# Tuning a helical minibinder against a Deferribacter AIG2-like protein

The starting design is an 85-residue helical minibinder that lays its first two helices against a largely helical face of its target, a gamma-glutamylcyclotransferase AIG2-like domain-containing protein from Deferribacter. Every structure and effect described here comes from computational prediction, with nothing measured.

Target sequence: MYEYFFFYGTLRFGCPVSSIILKTAKYITTITLHGNLYLTEDKYPVFVPGSSGTVVGDIFEVPSNLITQLDDYEDINSQYSPYKRVKMIKNNITFWVYAANENFIKQLNKSKKIPSGDWIKFIKKHRHKLVEK

Starting binder: MEYNEEVRKVLKELKNIYIAELKKFMRWYLKQLRRMHESGELSEEEFKKELEELKKDHEYIAEFYEKKGGNSKGFRKFFEELFKQ

Backbone model:
């Protein structure tokens, strides 16, 4: 059994973590979704779907037995997680996305938009930052 | 398990890139170790060994940030809280 996923953050193709967690998954293609990408206080990206804006991400074909590990990585069962796993459709493909949950949306004004909507581009520009408080 | 060498390589790579990714990966790895222990894939002794190695990796990374002039207090607190769960 396989499921499609849209990954826009640290699990994108070529990211270090992707080589471990998605080892048995298959990269399919890179697409865009309407919406915006925000940087959390913990310095990782959260996708907020919308009618405008552009977010770049990768479609993977994922063995269903990895879904628990993916939910663990995104920490979706924590009350502090900004994510929920939802299904979306584009180009007649149905896929999962770790998108903003209600808690994150309530505090959206405290988060900064990533202007390009592209996590890979953002990290390349800021790769020398050691962000620790 | 076969992940421990690959996991260490990723941890070392991430320390030079972005601390947030490192934290997410460490949390994930600990969850996998706990699952494997609960399922019987790791013995009690193997699980304890992996936890000690993870603690050593954390200390190495914290010291790396301190040597670069960074503040490691948040990273050390993150790790302490991770083990309480």

On binder helix 1, Val10, Glu13, Leu14 and Ile17 gather around target Pro16, while Glu6 forms a salt bridge with target Lys23. Tyr18, in the following loop, reaches target Lys43 and Trp119.

On helix 2, Lys24 lies against target Tyr44 and Tyr73 and pairs with Glu74. Binder Phe25 covers target Val17 and Ile20, and Trp28 spans target Ile20, Ile21, Gln69, Asp72 and Tyr73. Farther along, binder Lys31, Gln32 and Arg35 surround target Asp72.

## 1. Ile17 to Val, Tyr18 to Phe, Lys31 to Arg

The predicted outcome of Ile17 to Val, Tyr18 to Phe and Lys31 to Arg is no real change in binding. Val17 leaves target Pro16 and only grazes Leu130. Without a hydroxyl, Phe18 loses the hydrogen bond to the target Lys43 backbone and sits among Trp119, Phe122, Ile123 and His126. Arg31 repeats the lysine's contacts with target Asp72 and Asp75, though binder Trp28 slips off Asp72. New packing may offset the losses, and the starting design stays.

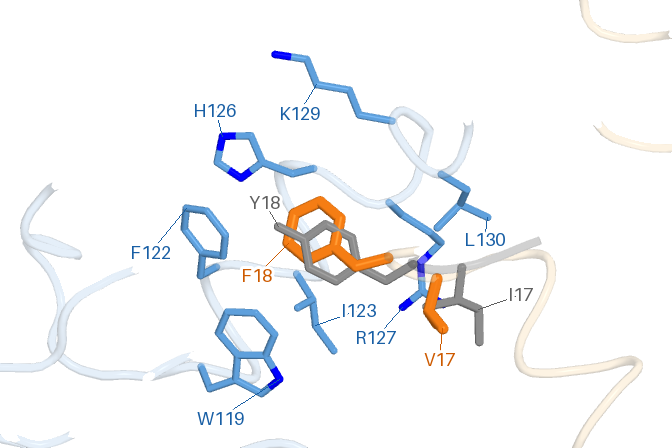
Tyr18 to Phe and Ile17 to Val, with old side chains in gray, new ones in orange, and target residues including Trp119, Phe122, Ile123 and Leu130 in blue. Dashes in these pictures mark polar contacts in a single prediction; the text goes by what most predictions agree on, which may be fewer bonds.

## 2. Ile17 to Glu, Trp28 to Met, Lys31 to Arg

Together, Ile17 to Glu, Trp28 to Met and Lys31 to Arg are predicted to destabilize the complex. The variant cannot be placed reliably, so we have only the old contacts to go on. Methionine can reproduce neither the broad face of Trp28 nor its ring's ability to donate a hydrogen bond, and glutamate puts a charge where Ile17 met target Pro16. Either could contribute, and the set is dropped.

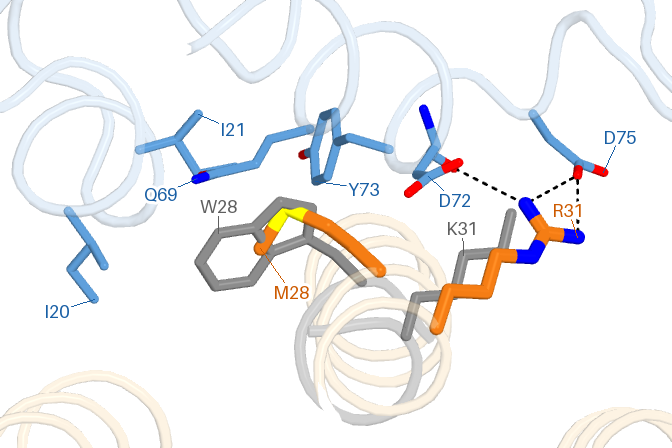
Trp28 to Met and Lys31 to Arg, with target Ile20, Ile21, Gln69, Asp72, Tyr73 and Asp75.

## 3. Glu2 to Pro

The Glu2 to Pro variant is expected to gain affinity for the target. Position 2 lies in the binder's N-terminal loop, where neither residue holds a lasting contact, so the interface offers no explanation. Proline restricts the backbone and might steady the entry into helix 1, but that is conjecture. This becomes the best design so far.

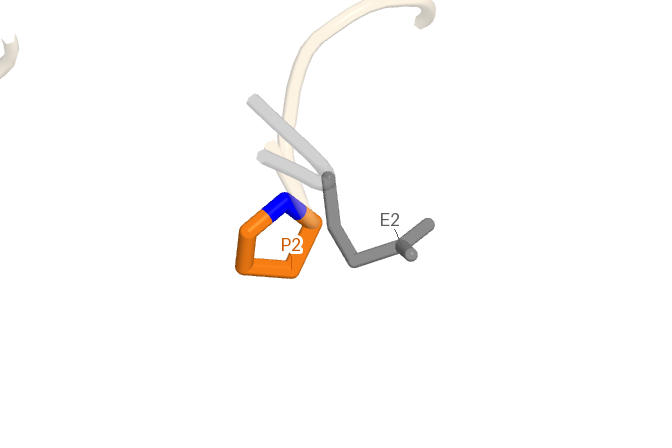
Glu2 to Pro, with no target residue near enough to draw.

## 4. Tyr3 to Phe, Arg35 to Phe, Asn71 to Ser

For Tyr3 to Phe, Arg35 to Phe and Asn71 to Ser, the modelled result is essentially unchanged binding. Phe3 finds target Ile20, which the tyrosine did not engage. Meanwhile target Asp72 loses both its salt bridge to position 35 and its hydrogen bond to binder Gln32. Ser71, like the asparagine, just brushes target Glu132 and Lys133. A hydrophobic gain may be cancelling a polar loss, and none of the three is kept.

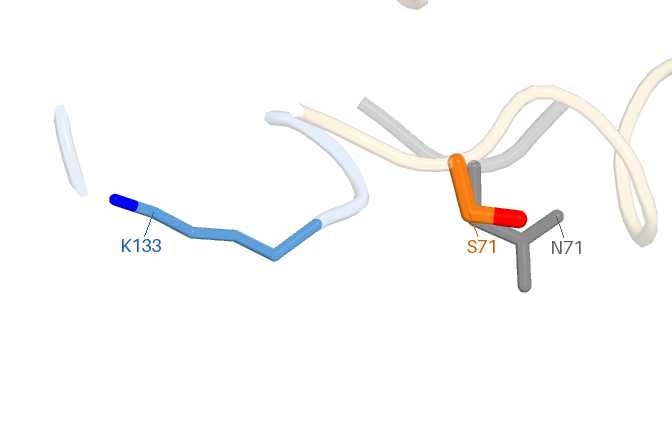
Asn71 to Ser beside target Lys133.

## 5. Glu21 to Asp

Glu21 to Asp is computed to leave the complex about as stable as before. In the best design so far, this helix 2 glutamate rests against target Thr10 and Val17. Aspartate, one methylene shorter, reaches only Thr10, and binder Lys24 also loses its packing against target Glu74. These small losses appear tolerable, but they buy nothing, so Glu21 stays.

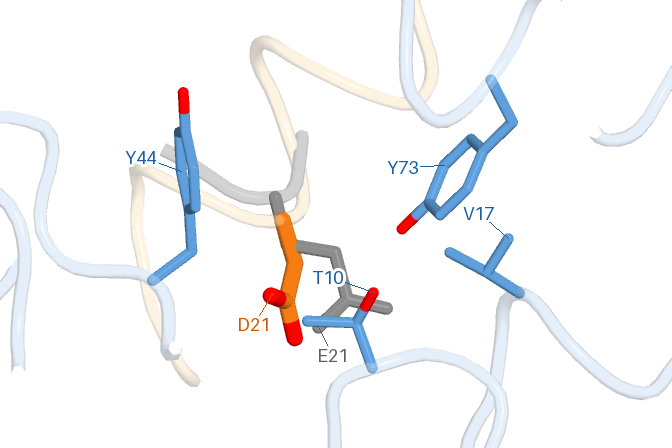
Glu21 to Asp among target Thr10, Val17, Tyr44 and Tyr73.

## 6. Asn16 to Phe, Ala20 to Glu, Phe25 to Tyr

The variant carrying Asn16 to Phe, Ala20 to Glu and Phe25 to Tyr is predicted to lose affinity. Locally it looks productive: Phe16 newly reaches target Arg127 and His128, Glu20 keeps target Lys43 and trades packing against Tyr44 for a backbone hydrogen bond, and Tyr25 adds target Ile21 to Val17 and Ile20.

Elsewhere, however, binder Val10, Glu13 and Lys24 lose their packing against target Ile20, Pro16 and Glu74, respectively. The larger side chains may be nudging the binder out of its seat, and all three are discarded.

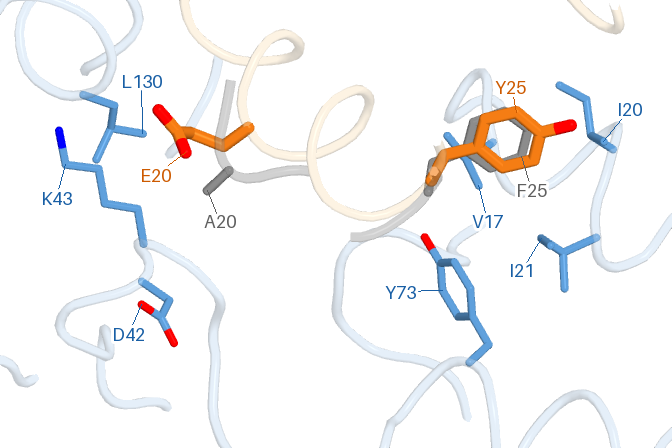
Phe25 to Tyr and Ala20 to Glu, with target residues including Val17, Ile20, Ile21 and Lys43.

## 7. Phe75 to Lys

The computed outcome of Phe75 to Lys is a loss of binding. This helix 4 phenylalanine only skims target Glu132, and the lysine makes no persistent contact. Binder Lys24 loosens against target Glu74, but that happened without penalty in variant 5, so the contacts explain little. The ring may support the binder's own fold in a way a charged chain cannot. Phe75 is retained.

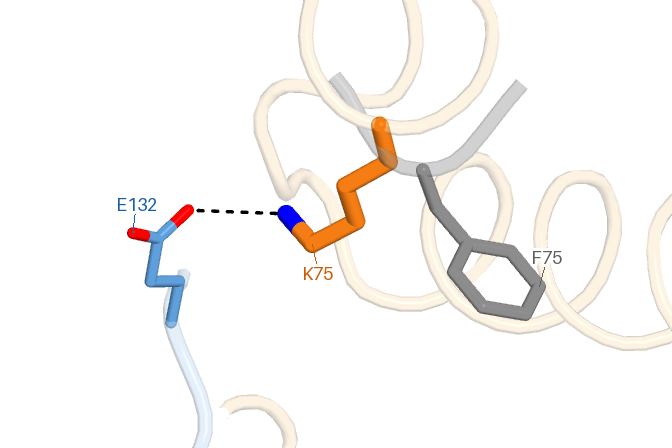
Phe75 to Lys near target Glu132.

## 8. Val7 to Asn, Val10 to Gln, Phe75 to Tyr

Combining Val7 to Asn, Val10 to Gln and Phe75 to Tyr strongly destabilizes the modelled complex. Val10 covers target Pro16, Val17 and Ile20, whereas glutamine holds only Ile20. Asn7 and Tyr75 lose glancing contacts with target Ile20 and Glu132, respectively.

The disturbance spreads: binder Glu6 loses its salt bridge, Glu13 leaves target Pro16, and Trp28 leaves target Ile20. Polar amides facing a hydrophobic patch are a plausible cause, although Tyr75 may share the blame. The variant is set aside.

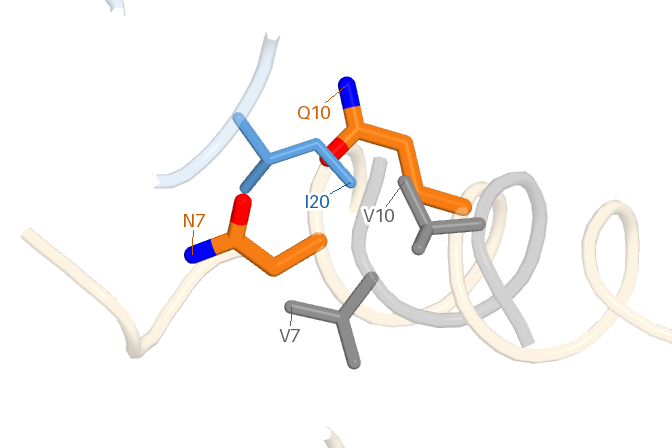
Val10 to Gln and Val7 to Asn near target Ile20, with the old binder superimposed on the new pose.

## 9. Asn16 to Val, Lys24 to Glu, Gly74 to Lys

With Asn16 to Val, Lys24 to Glu and Gly74 to Lys, the binder is expected to lose a great deal of affinity. No trustworthy bound arrangement emerges. Beforehand, Asn16 and Gly74 hardly engage the target, while Lys24 lies along target Tyr44 and Tyr73 and pairs with Glu74. Reversing that charge would set acid against acid, making it the leading suspect, though it is not tested alone. Nothing carries forward.

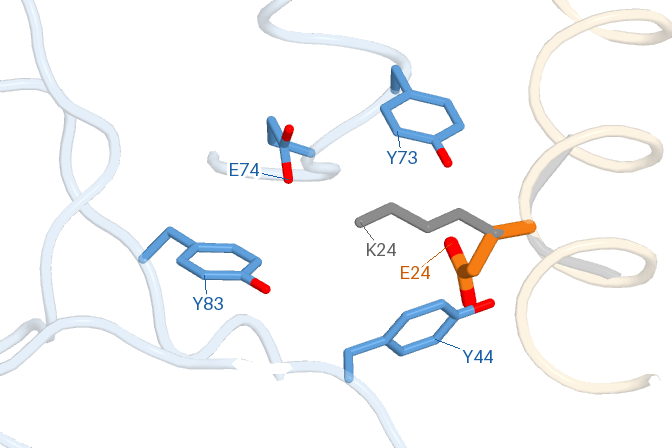
Lys24 to Glu with target Tyr44, Tyr73, Glu74 and Tyr83.

## 10. Ile19 to Val

The predicted result of Ile19 to Val is a gain in binding. At the start of helix 2, both side chains rest against target Val131 and Glu132, so the contacts do not account for the difference. Valine keeps the branched, hydrophobic shape with one carbon fewer and may simply fit more comfortably. Val19 joins Pro2 in the best design so far.

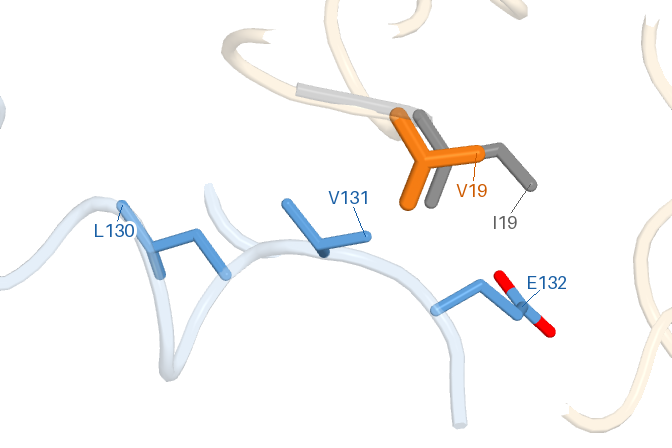
Ile19 to Val beside target Leu130, Val131 and Glu132.

## 11. Lys12 to Phe, Lys23 to Glu, Lys31 to Leu

The binder mutations Lys12 to Phe, Lys23 to Glu and Lys31 to Leu are predicted to stabilize the complex. Position 12 has no stable target contact before or after. Glu23 gives up a salt bridge to target Glu132, and binder Val19 also leaves that residue. Lys31, by now paired with target Asp72, becomes a leucine that keeps only the packing.

The contacts show losses and leave the gain unexplained. Exposed salt bridges are often worth little, and leucine's preference for helices might help. All three mutations go forward as a group.

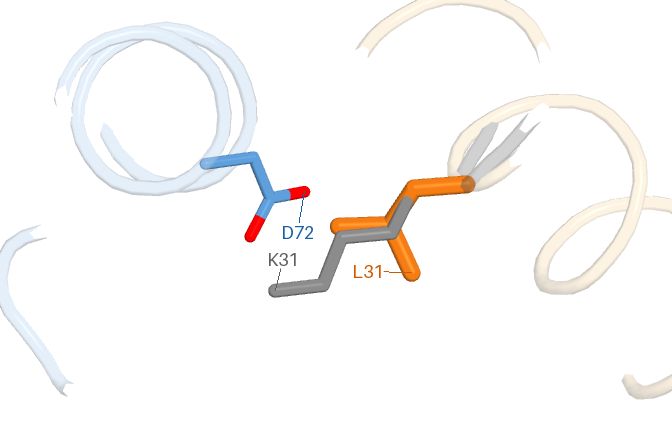
Lys31 to Leu next to target Asp72.

## 12. Ile17 to Glu

The Ile17 to Glu variant loses predicted affinity. Here the isoleucine lightly touches target Pro16, Arg127 and Val131. Glutamate retains only the faint Arg127 contact, with no salt bridge, and neighbouring binder Tyr18 comes away from target Ile123. Thinner hydrophobic packing may be the cost in this setting, which suggests Glu17 could also have contributed in variant 2. Ile17 stays.

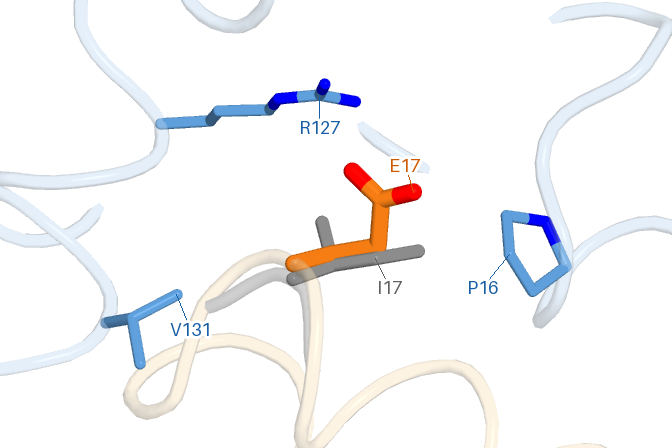
Ile17 to Glu with target Pro16, Arg127 and Val131.

## 13. Arg35 to Lys, Lys67 to Ser, Gly70 to Lys

The modelled outcome of Arg35 to Lys, Lys67 to Ser and Gly70 to Lys is stronger binding. Lys35 preserves the salt bridge to target Asp72, and position 67 on helix 3 remains out of contact. In the loop beyond, Lys70 now lies against target Glu132, which glycine did not engage. A long, positive side chain suits that acidic neighbour, though its share of the gain cannot be separated out. This is the new best design so far.

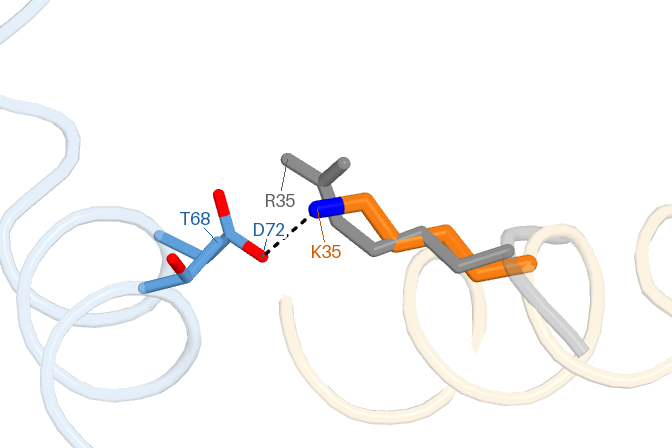
Arg35 to Lys with target Thr68 and Asp72.

## 14. Tyr3 to Val

Tyr3 to Val leaves the predicted stability of the complex about where it was. Neither side chain settles against the target from this early part of helix 1. Taken with variant 4, that suggests the interface depends little on position 3. The tyrosine remains.

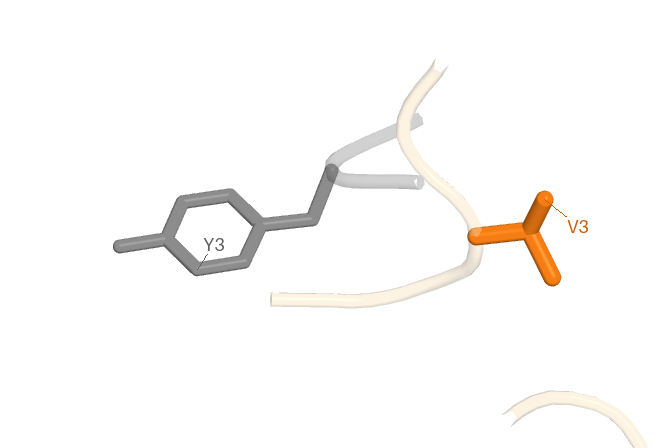
Tyr3 to Val, with the old binder overlaid on the new pose and no target residue close enough to show.

## 15. Glu13 to Lys, Ile17 to Glu, Glu63 to Lys

The variant with Glu13 to Lys, Ile17 to Glu and Glu63 to Lys is expected to keep the affinity of the best design so far. Lys13 leans on target Pro16 as glutamate did, and position 63 stays clear of the interface. Glu17 exchanges several light contacts for firmer packing against target Arg127, while binder Ala20 picks up target Lys43.

The penalty seen for Glu17 alone therefore seems to depend on context. The added lysines may offset its charge, or the mutations from variant 13 may accommodate it. The set is not adopted.

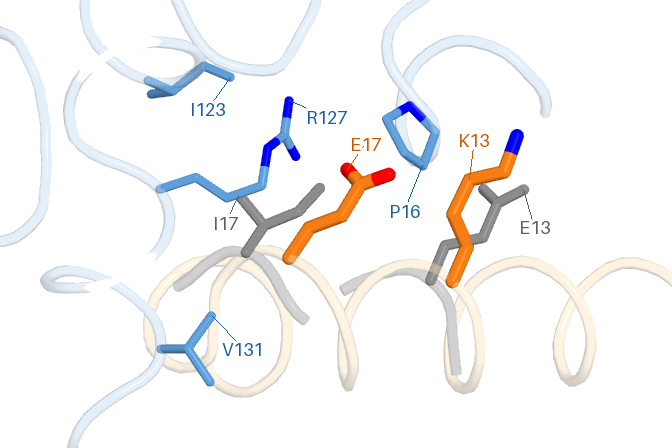
Ile17 to Glu and Glu13 to Lys, with target Pro16, Ile123, Arg127 and Val131.

## 16. Lys15 to Arg, Phe25 to Ile, Lys35 to Glu

For Lys15 to Arg, Phe25 to Ile and Lys35 to Glu, the computed outcome is a large loss of binding. Arg15 grazes target Val131 much as lysine did. Ile25 keeps target Val17 but shifts from Ile20 to Ile21 and Tyr73, and Glu35 replaces the salt bridge to target Asp72 with a nearby like charge.

Binder Gln32 also loses its hydrogen bond to Asp72, while Leu14 and Lys24 lose packing against target Val17 and Glu74. Repulsion and a reshaped hydrophobic centre could both contribute, and the variant is rejected.

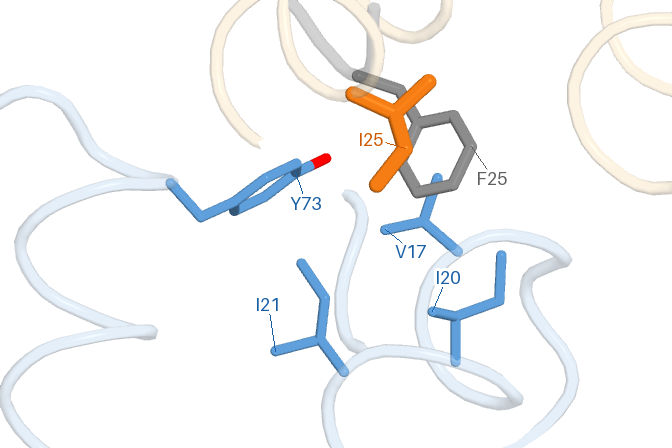
Phe25 to Ile among target Val17, Ile20, Ile21 and Tyr73.

## The final design and what the target wants

The best design overall is variant 13, predicted to bind far better than the start and with a confidently modelled interface. It carries Glu2 to Pro, Lys12 to Phe, Ile19 to Val, Lys23 to Glu, Lys31 to Leu, Arg35 to Lys, Lys67 to Ser and Gly70 to Lys.

Final binder: MPYNEEVRKVLFELKNIYVAELEKFMRWYLLQLRKMHESGELSEEEFKKELEELKKDHEYIAEFYESKGKNSKGFRKFFEELFKQ

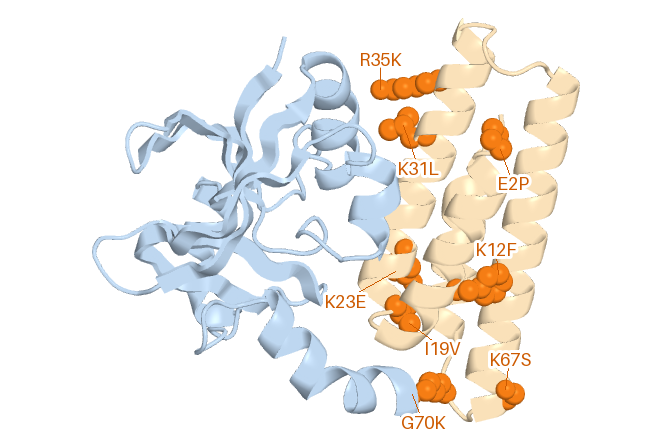
The whole final complex, with the target in pale blue, the binder in pale orange, and side chains that differ from the start as orange spheres.

The predictions favor hydrophobic cover over target Pro16, Val17, Ile20 and Ile21, supplied by aliphatic side chains at binder positions 10 and 14 and by the rings of Phe25 and Trp28. An aromatic residue at 18 suits the patch around target Trp119 and Ile123. Valine is preferred to isoleucine at 19, and proline to glutamate at 2, for reasons the contacts leave open.

Around that centre, they favor positive side chains facing target acids: Lys24 at Glu74, lysine or arginine at 35 beside Asp72, and possibly Lys70 at Glu132. Binder Gln32 adds a hydrogen bond to Asp72, while the salt bridges from binder positions 23 and 31 appear dispensable.

They argue against acids at binder positions 24 and 35, polar residues at 7 and 10, and replacing Phe25 or Trp28, though each of those warnings rests on combined mutations. Single mutations disfavor lysine in place of Phe75 and, in at least one setting, glutamate in place of Ile17.